User: What chemical problem does this site pose for a binder?

Advisor: The target is a phosphate ABC transporter substrate-binding protein from Thiohalocapsa sp., or possibly one domain of it. The site mixes proline-rich loops with helices, and exposed aromatic rings with arginines, so a binder must cover greasy surface while accommodating charges and backbone polar groups. All structures and binding effects here are computed, not measured.

User: The target sequence is: MALAWAMLAFAAPPPGGIEIAVIAADPPPRIDADTRSLRDIFLKRRRFDADGLPLVPLNLPPDSPLREAFSEAVLGQSPRMLAQYWNERYFQGVSPPYVVRSQEAMLRFVAATPGALGYVMACHADGRVHVVARVTVRGVTAAGRDGCAGANGPVD

The starting 74-residue helical minibinder, our baseline, is: MTEAERYVKVFSLAGKAQNILTLLKTADPEERKKLEKKFEKLMEEIKELVPGNPFLEDIYEELKEDYEKLKAAQ

The two are predicted to dock like this:
Amino acid sequence: MALAWAMLAFAAPPPGGIEIAVIAADPPPRIDADTRSLRDIFLKRRRFDADGLPLVPLNLPPDSPLREAFSEAVLGQSPRMLAQYWNERYFQGVSPPYVVRSQEAMLRFVAATPGALGYVMACHADGRVHVVARVTVRGVTAAGRDGCAGANGPVD
Amino acid sequence: MTEAERYVKVFSLAGKAQNILTLLKTADPEERKKLEKKFEKLMEEIKELVPGNPFLEDIYEELKEDYEKLKAAQ
Repeated sequence: MALAWAMLAFAAPPPGGIEIAVIAADPPPRIDADTRSLRDIFLKRRRFDADGLPLVPLNLPPDSPLREAFSEAVLGQSPRMLAQYWNERYFQGVSPPYVVRSQEAMLRFVAATPGALGYVMACHADGRVHVVARVTVRGVTAAGRDGCAGANGPVD
Repeated sequence: MTEAERYVKVFSLAGKAQNILTLLKTADPEERKKLEKKFEKLMEEIKELVPGNPFLEDIYEELKEDYEKLKAAQ
């Protein structure tokens, strides 16, 4: 009974999950791509890779469902909750990550910028970039899937 | 200055400029004047760094467009 229950608990992820690709230029920066390391990079607590290459985290617009999903899954807070963090960092001379206009812009800027890190829906990642991590997020509505096997939201 | 240093500096200045555009949406008139002066100084700094790089020039133009839209709505 208990062993069968434990096996069922690992059987499959919940329905409605999406996969986020964390992307970098090719060749990618020398980083650990676990959630904690990505969090430190996108909060600008870690500014350089292992070889001293400056890191340039980028963001999607604050009203993007994909940014909401990424921020909660990786940064542990909503973009709204992080607004105070960035206001405090601004007075310390640290800018928030630059906000690009769309997932297509994210691909273009990341591909062109050594040390840049960004994120897109995994289905939108292509050969212009290197995928350094994949993050599964659940509870995203069909509108937030942005053309990845379902109804689209206005995330681009 | 190396190319990598130029990218980092432009993205840092651009991030600061974008943050000011967000603050301008809810600023009172006195604070708006201070923020506009700071934004315009950041834009002058970015403008000096971007010539010859179409990706960095796009950053400058995007910020300029956003500022003009914000000012037109006032």

Does S12G+A14Y make it a weaker binder?

Advisor: Yes, much weaker in the prediction. In the baseline, binder S12 makes a backbone hydrogen bond to target S95, and A14 rests against target Y98. The variant has no reliable pose. Tyrosine may crowd Y98, or glycine may loosen the first helix.

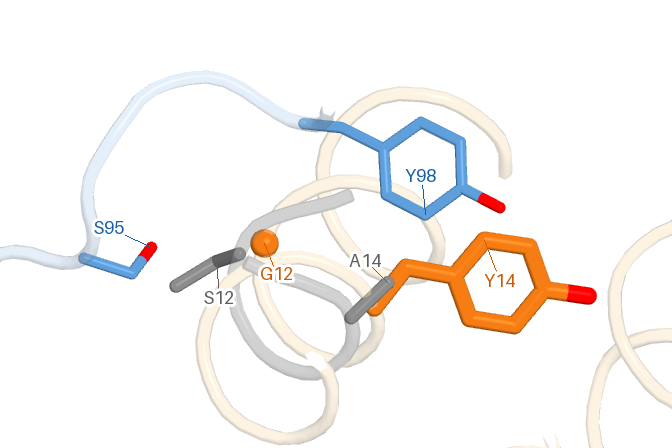
S12G+A14Y near target S95 and Y98, with old side chains gray, new ones orange and target residues blue. In every panel, a dashed line is a polar contact in that particular model; the text follows the consensus of the predictions, so the two can differ.

User: With A14P+E62P, would the complex be more or less stable?

Advisor: Far less stable, as modelled. Binder P14 still meets target Y98, but position 62 loses its hydrogen bonds to target Y98 and R101. Both prolines fall within helices, which they probably distort.

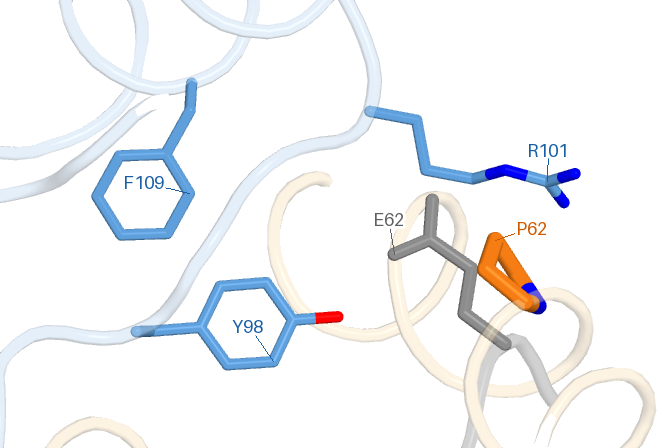
E62P near target Y98, R101 and F109.

User: Any binding benefit from G15A+K38I?

Advisor: None, it is a predicted liability. Position 15 still only grazes the target, while isoleucine cannot keep binder K38's hydrogen bond to target Y90. The salt bridge from binder E65 to target R101 also goes. Either mutation could be responsible.

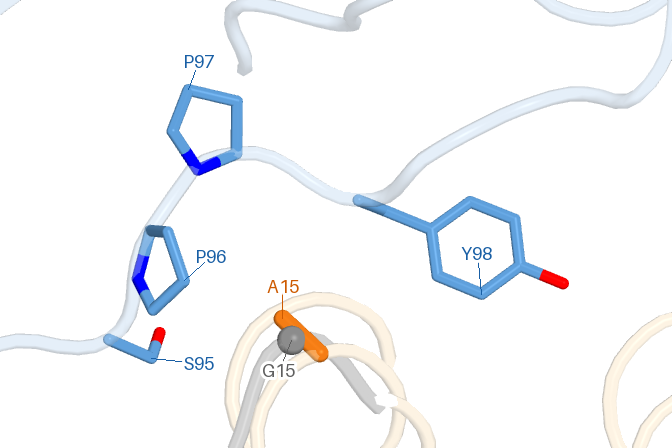
G15A beside target S95, P96, P97 and Y98.

User: Does S12Y+G15V weaken binding?

Advisor: Yes, a large loss is predicted. Binder V15 now presses against target S95 and Y98, but Y12 loses the hydrogen bond to S95, and binder E62 and L63 lose contacts with Y98. The added bulk may shift the binder.

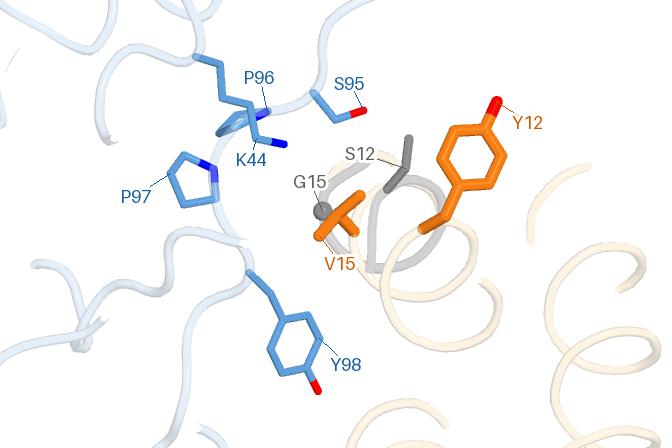
S12Y+G15V near target K44, S95, P96, P97 and Y98.

User: Would A14S alone leave the complex more or less stable?

Advisor: Much less stable, by prediction. Serine still touches target Y98, but binder L63 no longer does. A hydroxyl is probably costly in this nonpolar spot, and serine favors helices less than alanine does.

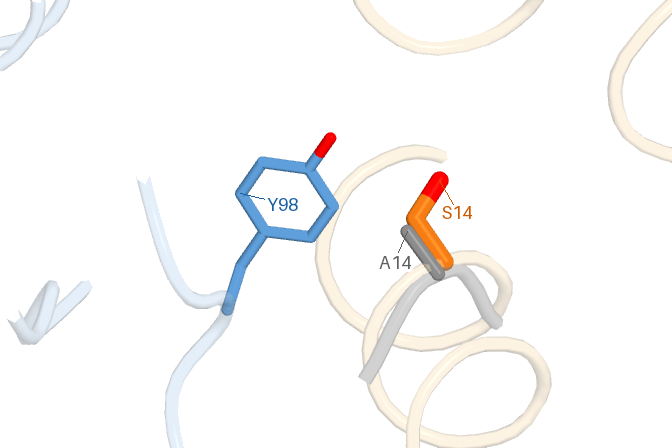
A14S beside target Y98.

User: Is anything gained from I20P+L63F?

Advisor: No, the pair is predicted to be very harmful, with no dependable pose. In the baseline, binder I20 skims target Y90 and L63 lies against target Y98. Proline could kink the first helix, or phenylalanine could crowd Y98.

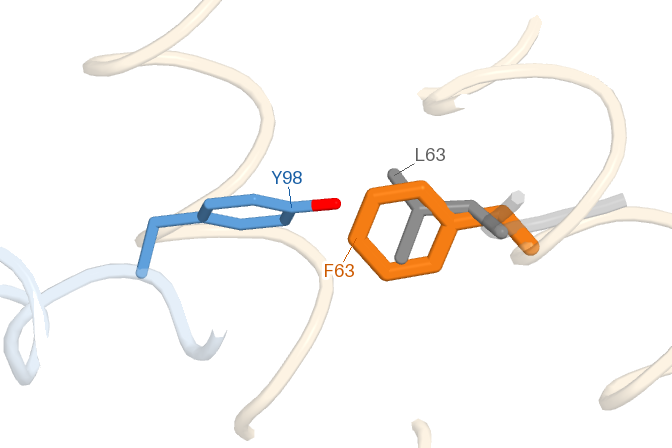
L63F beside target Y98.

User: Does Y7F+I20V make the binder weaker?

Advisor: No, predicted binding is about unchanged. Binder F7 leans on target T113 as tyrosine does, and V20 still just brushes target Y90. The hydroxyl at 7 appears dispensable.

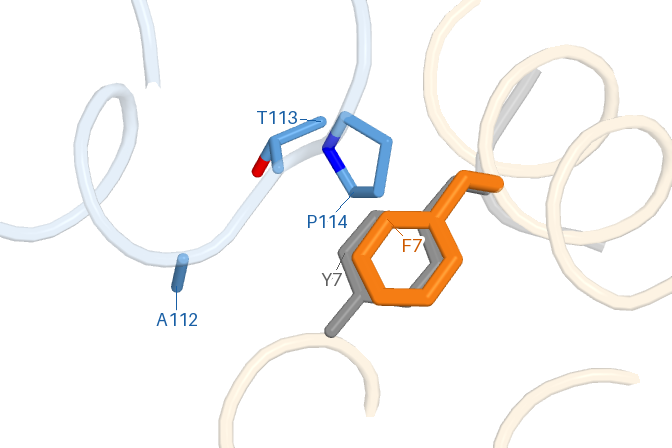
Y7F near target A112, T113 and P114.

User: With G15A by itself, is the complex more or less stable?

Advisor: More stable in the model, so this becomes the baseline. Binder A15 only lightly touches the target, and the hydrogen bonds from binder S12 to target S95 and from E62 to target Y98 disappear. Contacts do not explain the gain, though alanine may steady the helix. This points to K38I as the trouble in the earlier pair.

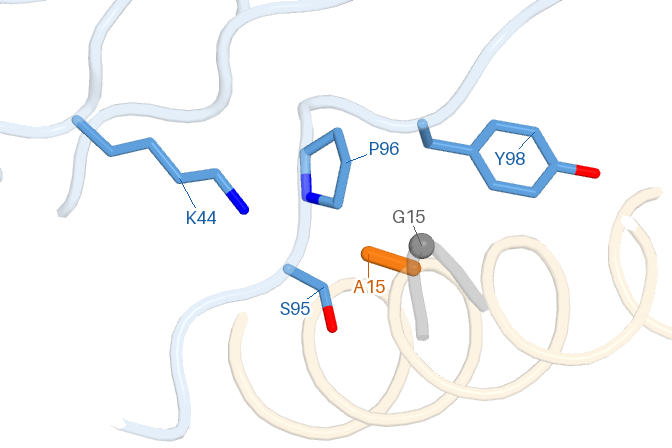
G15A near target K44, S95, P96 and Y98.

User: Any benefit from A14W?

Advisor: None. It is a severe predicted liability and leaves no trustworthy pose. Tryptophan probably cannot fit where alanine's methyl meets target Y98.

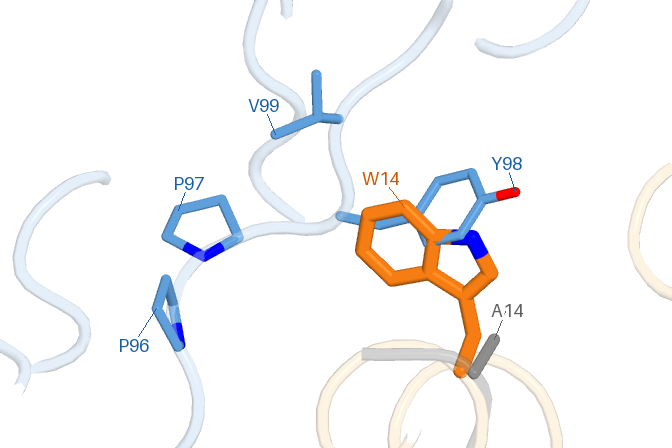
A14W laid onto the baseline pose, near target P96, P97, Y98 and V99.

User: Does Q18E+E65R weaken binding?

Advisor: Yes, greatly, in a prediction that yields no clear pose. Binder Q18 normally contacts target Y98 and V99 and hydrogen-bonds to the V99 backbone, while E65 forms a salt bridge with target R101. Glutamate lacks glutamine's hydrogen-bond donor, and arginine would face a like charge. Either could matter.

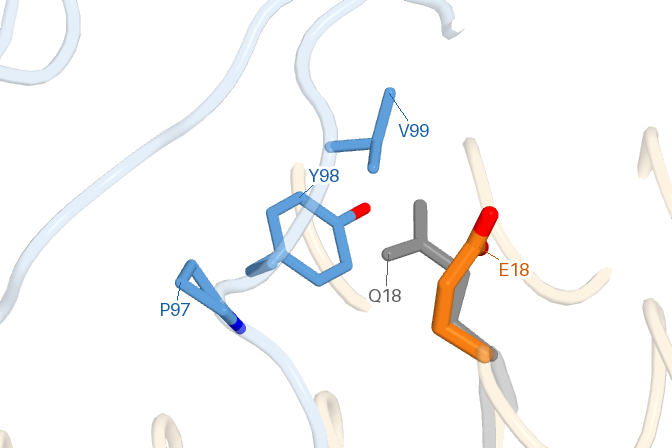
Q18E laid onto the baseline pose, near target P97, Y98 and V99.

User: Would L63K+E65W make the complex more or less stable?

Advisor: Far less stable, as computed. Binder K63 still reaches target Y98 but brings charge to a nonpolar contact, and W65 trades the salt bridge with target R101 for a glancing touch. Both may contribute.

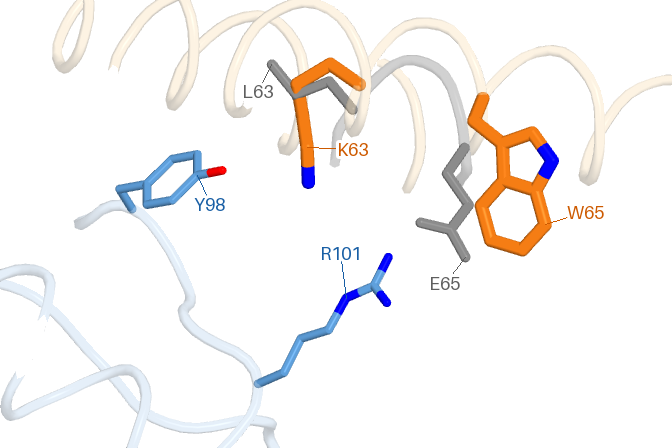
L63K+E65W near target Y98 and R101.

User: Does binding benefit from A14L+K16D?

Advisor: No, it is predicted to suffer badly. Binder L14 keeps contact with target Y98, and D16 makes a hydrogen bond to target S95, which lysine only grazes. The contacts do not account for the loss, but leucine may be too large, and aspartate is a poor helix former.

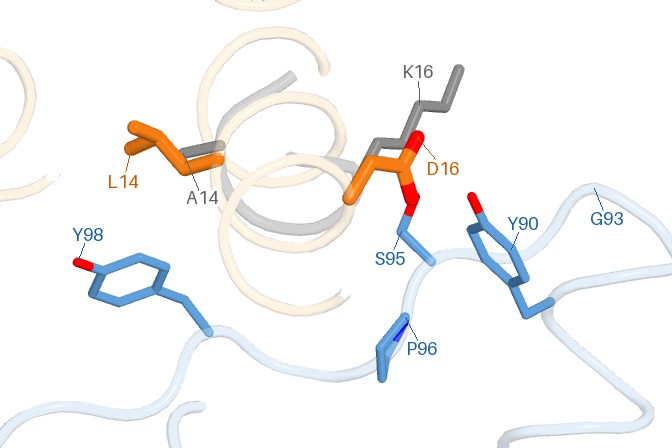
A14L+K16D near target Y90, G93, S95, P96 and Y98.

User: Is the binder weaker with Q18M+E65Q?

Advisor: Yes, much weaker by prediction, with no convincing pose. Methionine cannot replace binder Q18's hydrogen bond to the target V99 backbone, and neutral Q65 cannot form a salt bridge with target R101. The two effects cannot be separated.

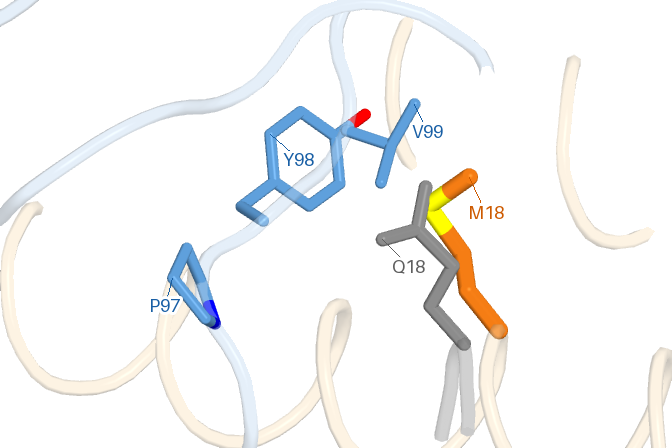
Q18M near target P97, Y98 and V99.

User: With A15G+E62Y, is the complex more or less stable?

Advisor: Less stable, as modelled. Binder Y62 keeps contact with target R101 and adds target F109, but removes a negative charge beside the arginine. Glycine at 15 also undoes the earlier favorable mutation, which may be explanation enough.

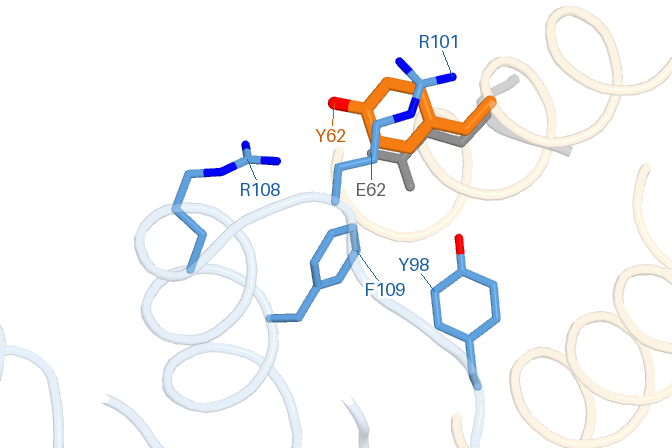
E62Y near target Y98, R101, R108 and F109.

User: Any binding benefit from L23F+F55Y?

Advisor: Yes, a predicted benefit, and both mutations join the baseline. Binder F23 meets target Y90 as leucine does, now with an aromatic ring. Y55 keeps target F109 and A112 and also reaches R108. Broader packing at either position could explain the gain.

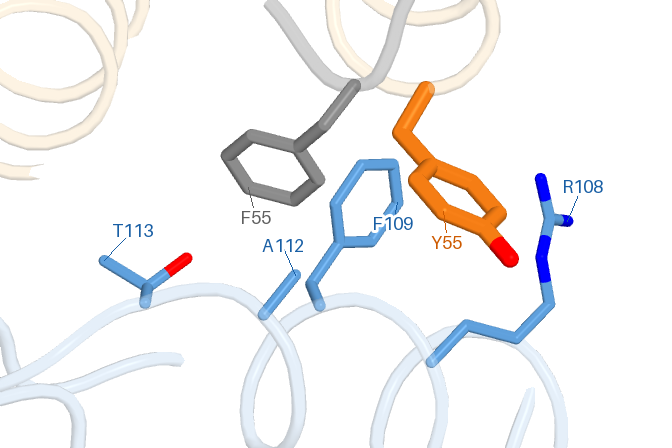
F55Y near target R108, F109, A112 and T113.

User: Does A4G+Y55K make the binder weaker?

Advisor: No, it is predicted to be stronger, and both are carried forward. Binder position 4 nearly loses touch with target P114, while K55 keeps target R108 and F109 but gives up A112. Lysine's hydrocarbon stem may stand in for the ring, yet the contacts offer no clear reason for a gain.

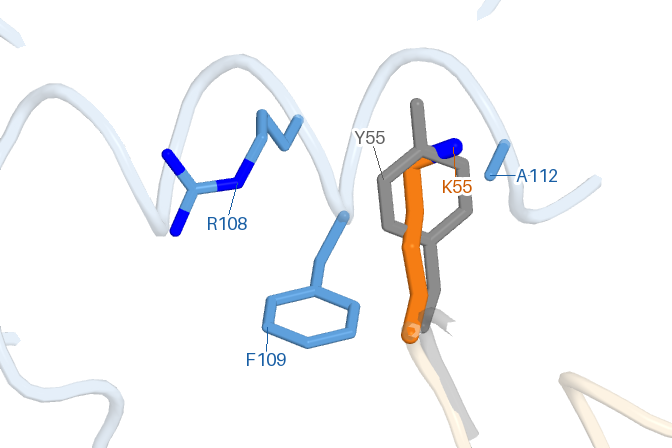
Y55K near target R108, F109 and A112.

User: Would Q18F+I59N leave the complex more or less stable?

Advisor: Much less stable in the prediction, and the pose is uncertain. Phenylalanine cannot make binder Q18's hydrogen bond to target V99, and asparagine puts a polar group where I59 covers target Y98 and F109. Either could be damaging.

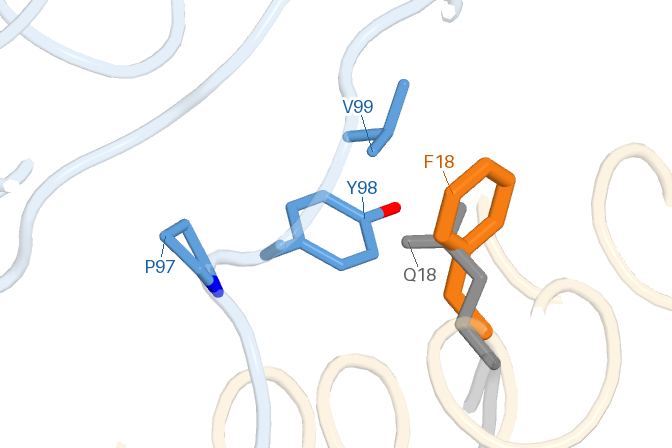
Q18F near target P97, Y98 and V99.

User: Any benefit from F11L+A15E?

Advisor: Neither benefit nor harm is predicted, so the baseline stays. Binder L11 keeps target V56, L58, Y98 and T113 but loses F109. E15 retains target Y98, adds P97 and forms a salt bridge with target K44. These changes may offset each other.

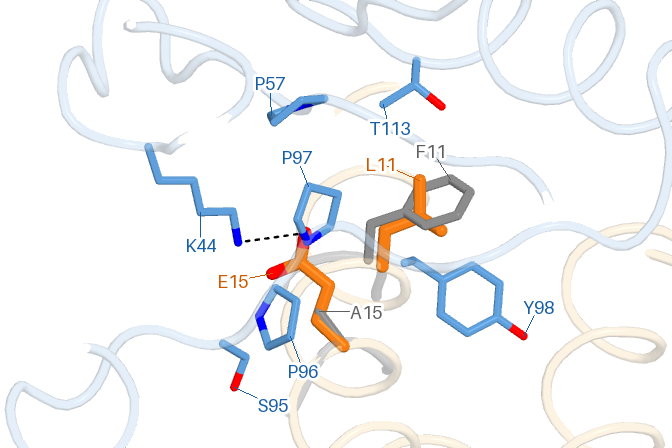
F11L+A15E near target K44, P57, S95, P96, P97, Y98 and T113.

User: Which design comes out best?

Advisor: The one carrying A4G+G15A+L23F+F55K. It is predicted to bind far better than the start, and its modelled interface is confident.

Its sequence is: MTEGERYVKVFSLAAKAQNILTFLKTADPEERKKLEKKFEKLMEEIKELVPGNPKLEDIYEELKEDYEKLKAAQ

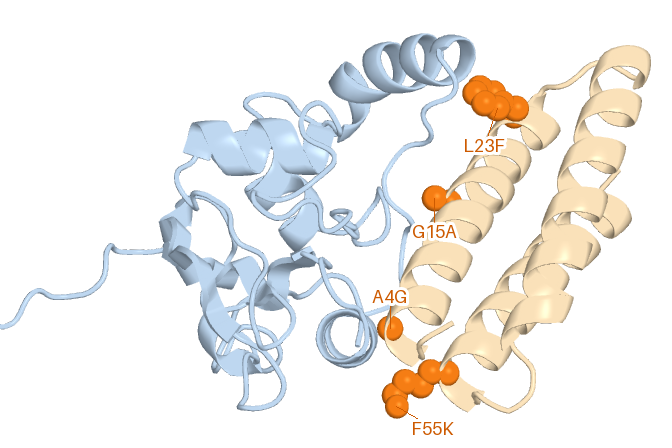
The final complex, with the target pale blue, the binder pale orange and side chains that differ from the start as orange spheres.

User: What does this target want from a binder?

Advisor: The predictions favor a nonpolar cradle around target Y98, formed by binder F11, A14, A15, I59 and L63. Position 14 appears to need alanine, since both polar serine and bulky tryptophan fare badly on their own. At 15, alanine beats glycine, and glutamate is tolerated alongside F11L.

Around that core, they favor Q18 for its hydrogen bond to the target V99 backbone, and acidic E62, E65 and D66 facing target R101, although none of these is tested alone. At the edges, the preferred design has aromatic rings at 7 and 23, against target T113 and Y90, and lysine at 55 along target R108 and F109.

The predictions argue against prolines within the helices, bulk or polarity at 14, polar replacements at 59 or 63, and giving up the amide at 18 or the acids near R101.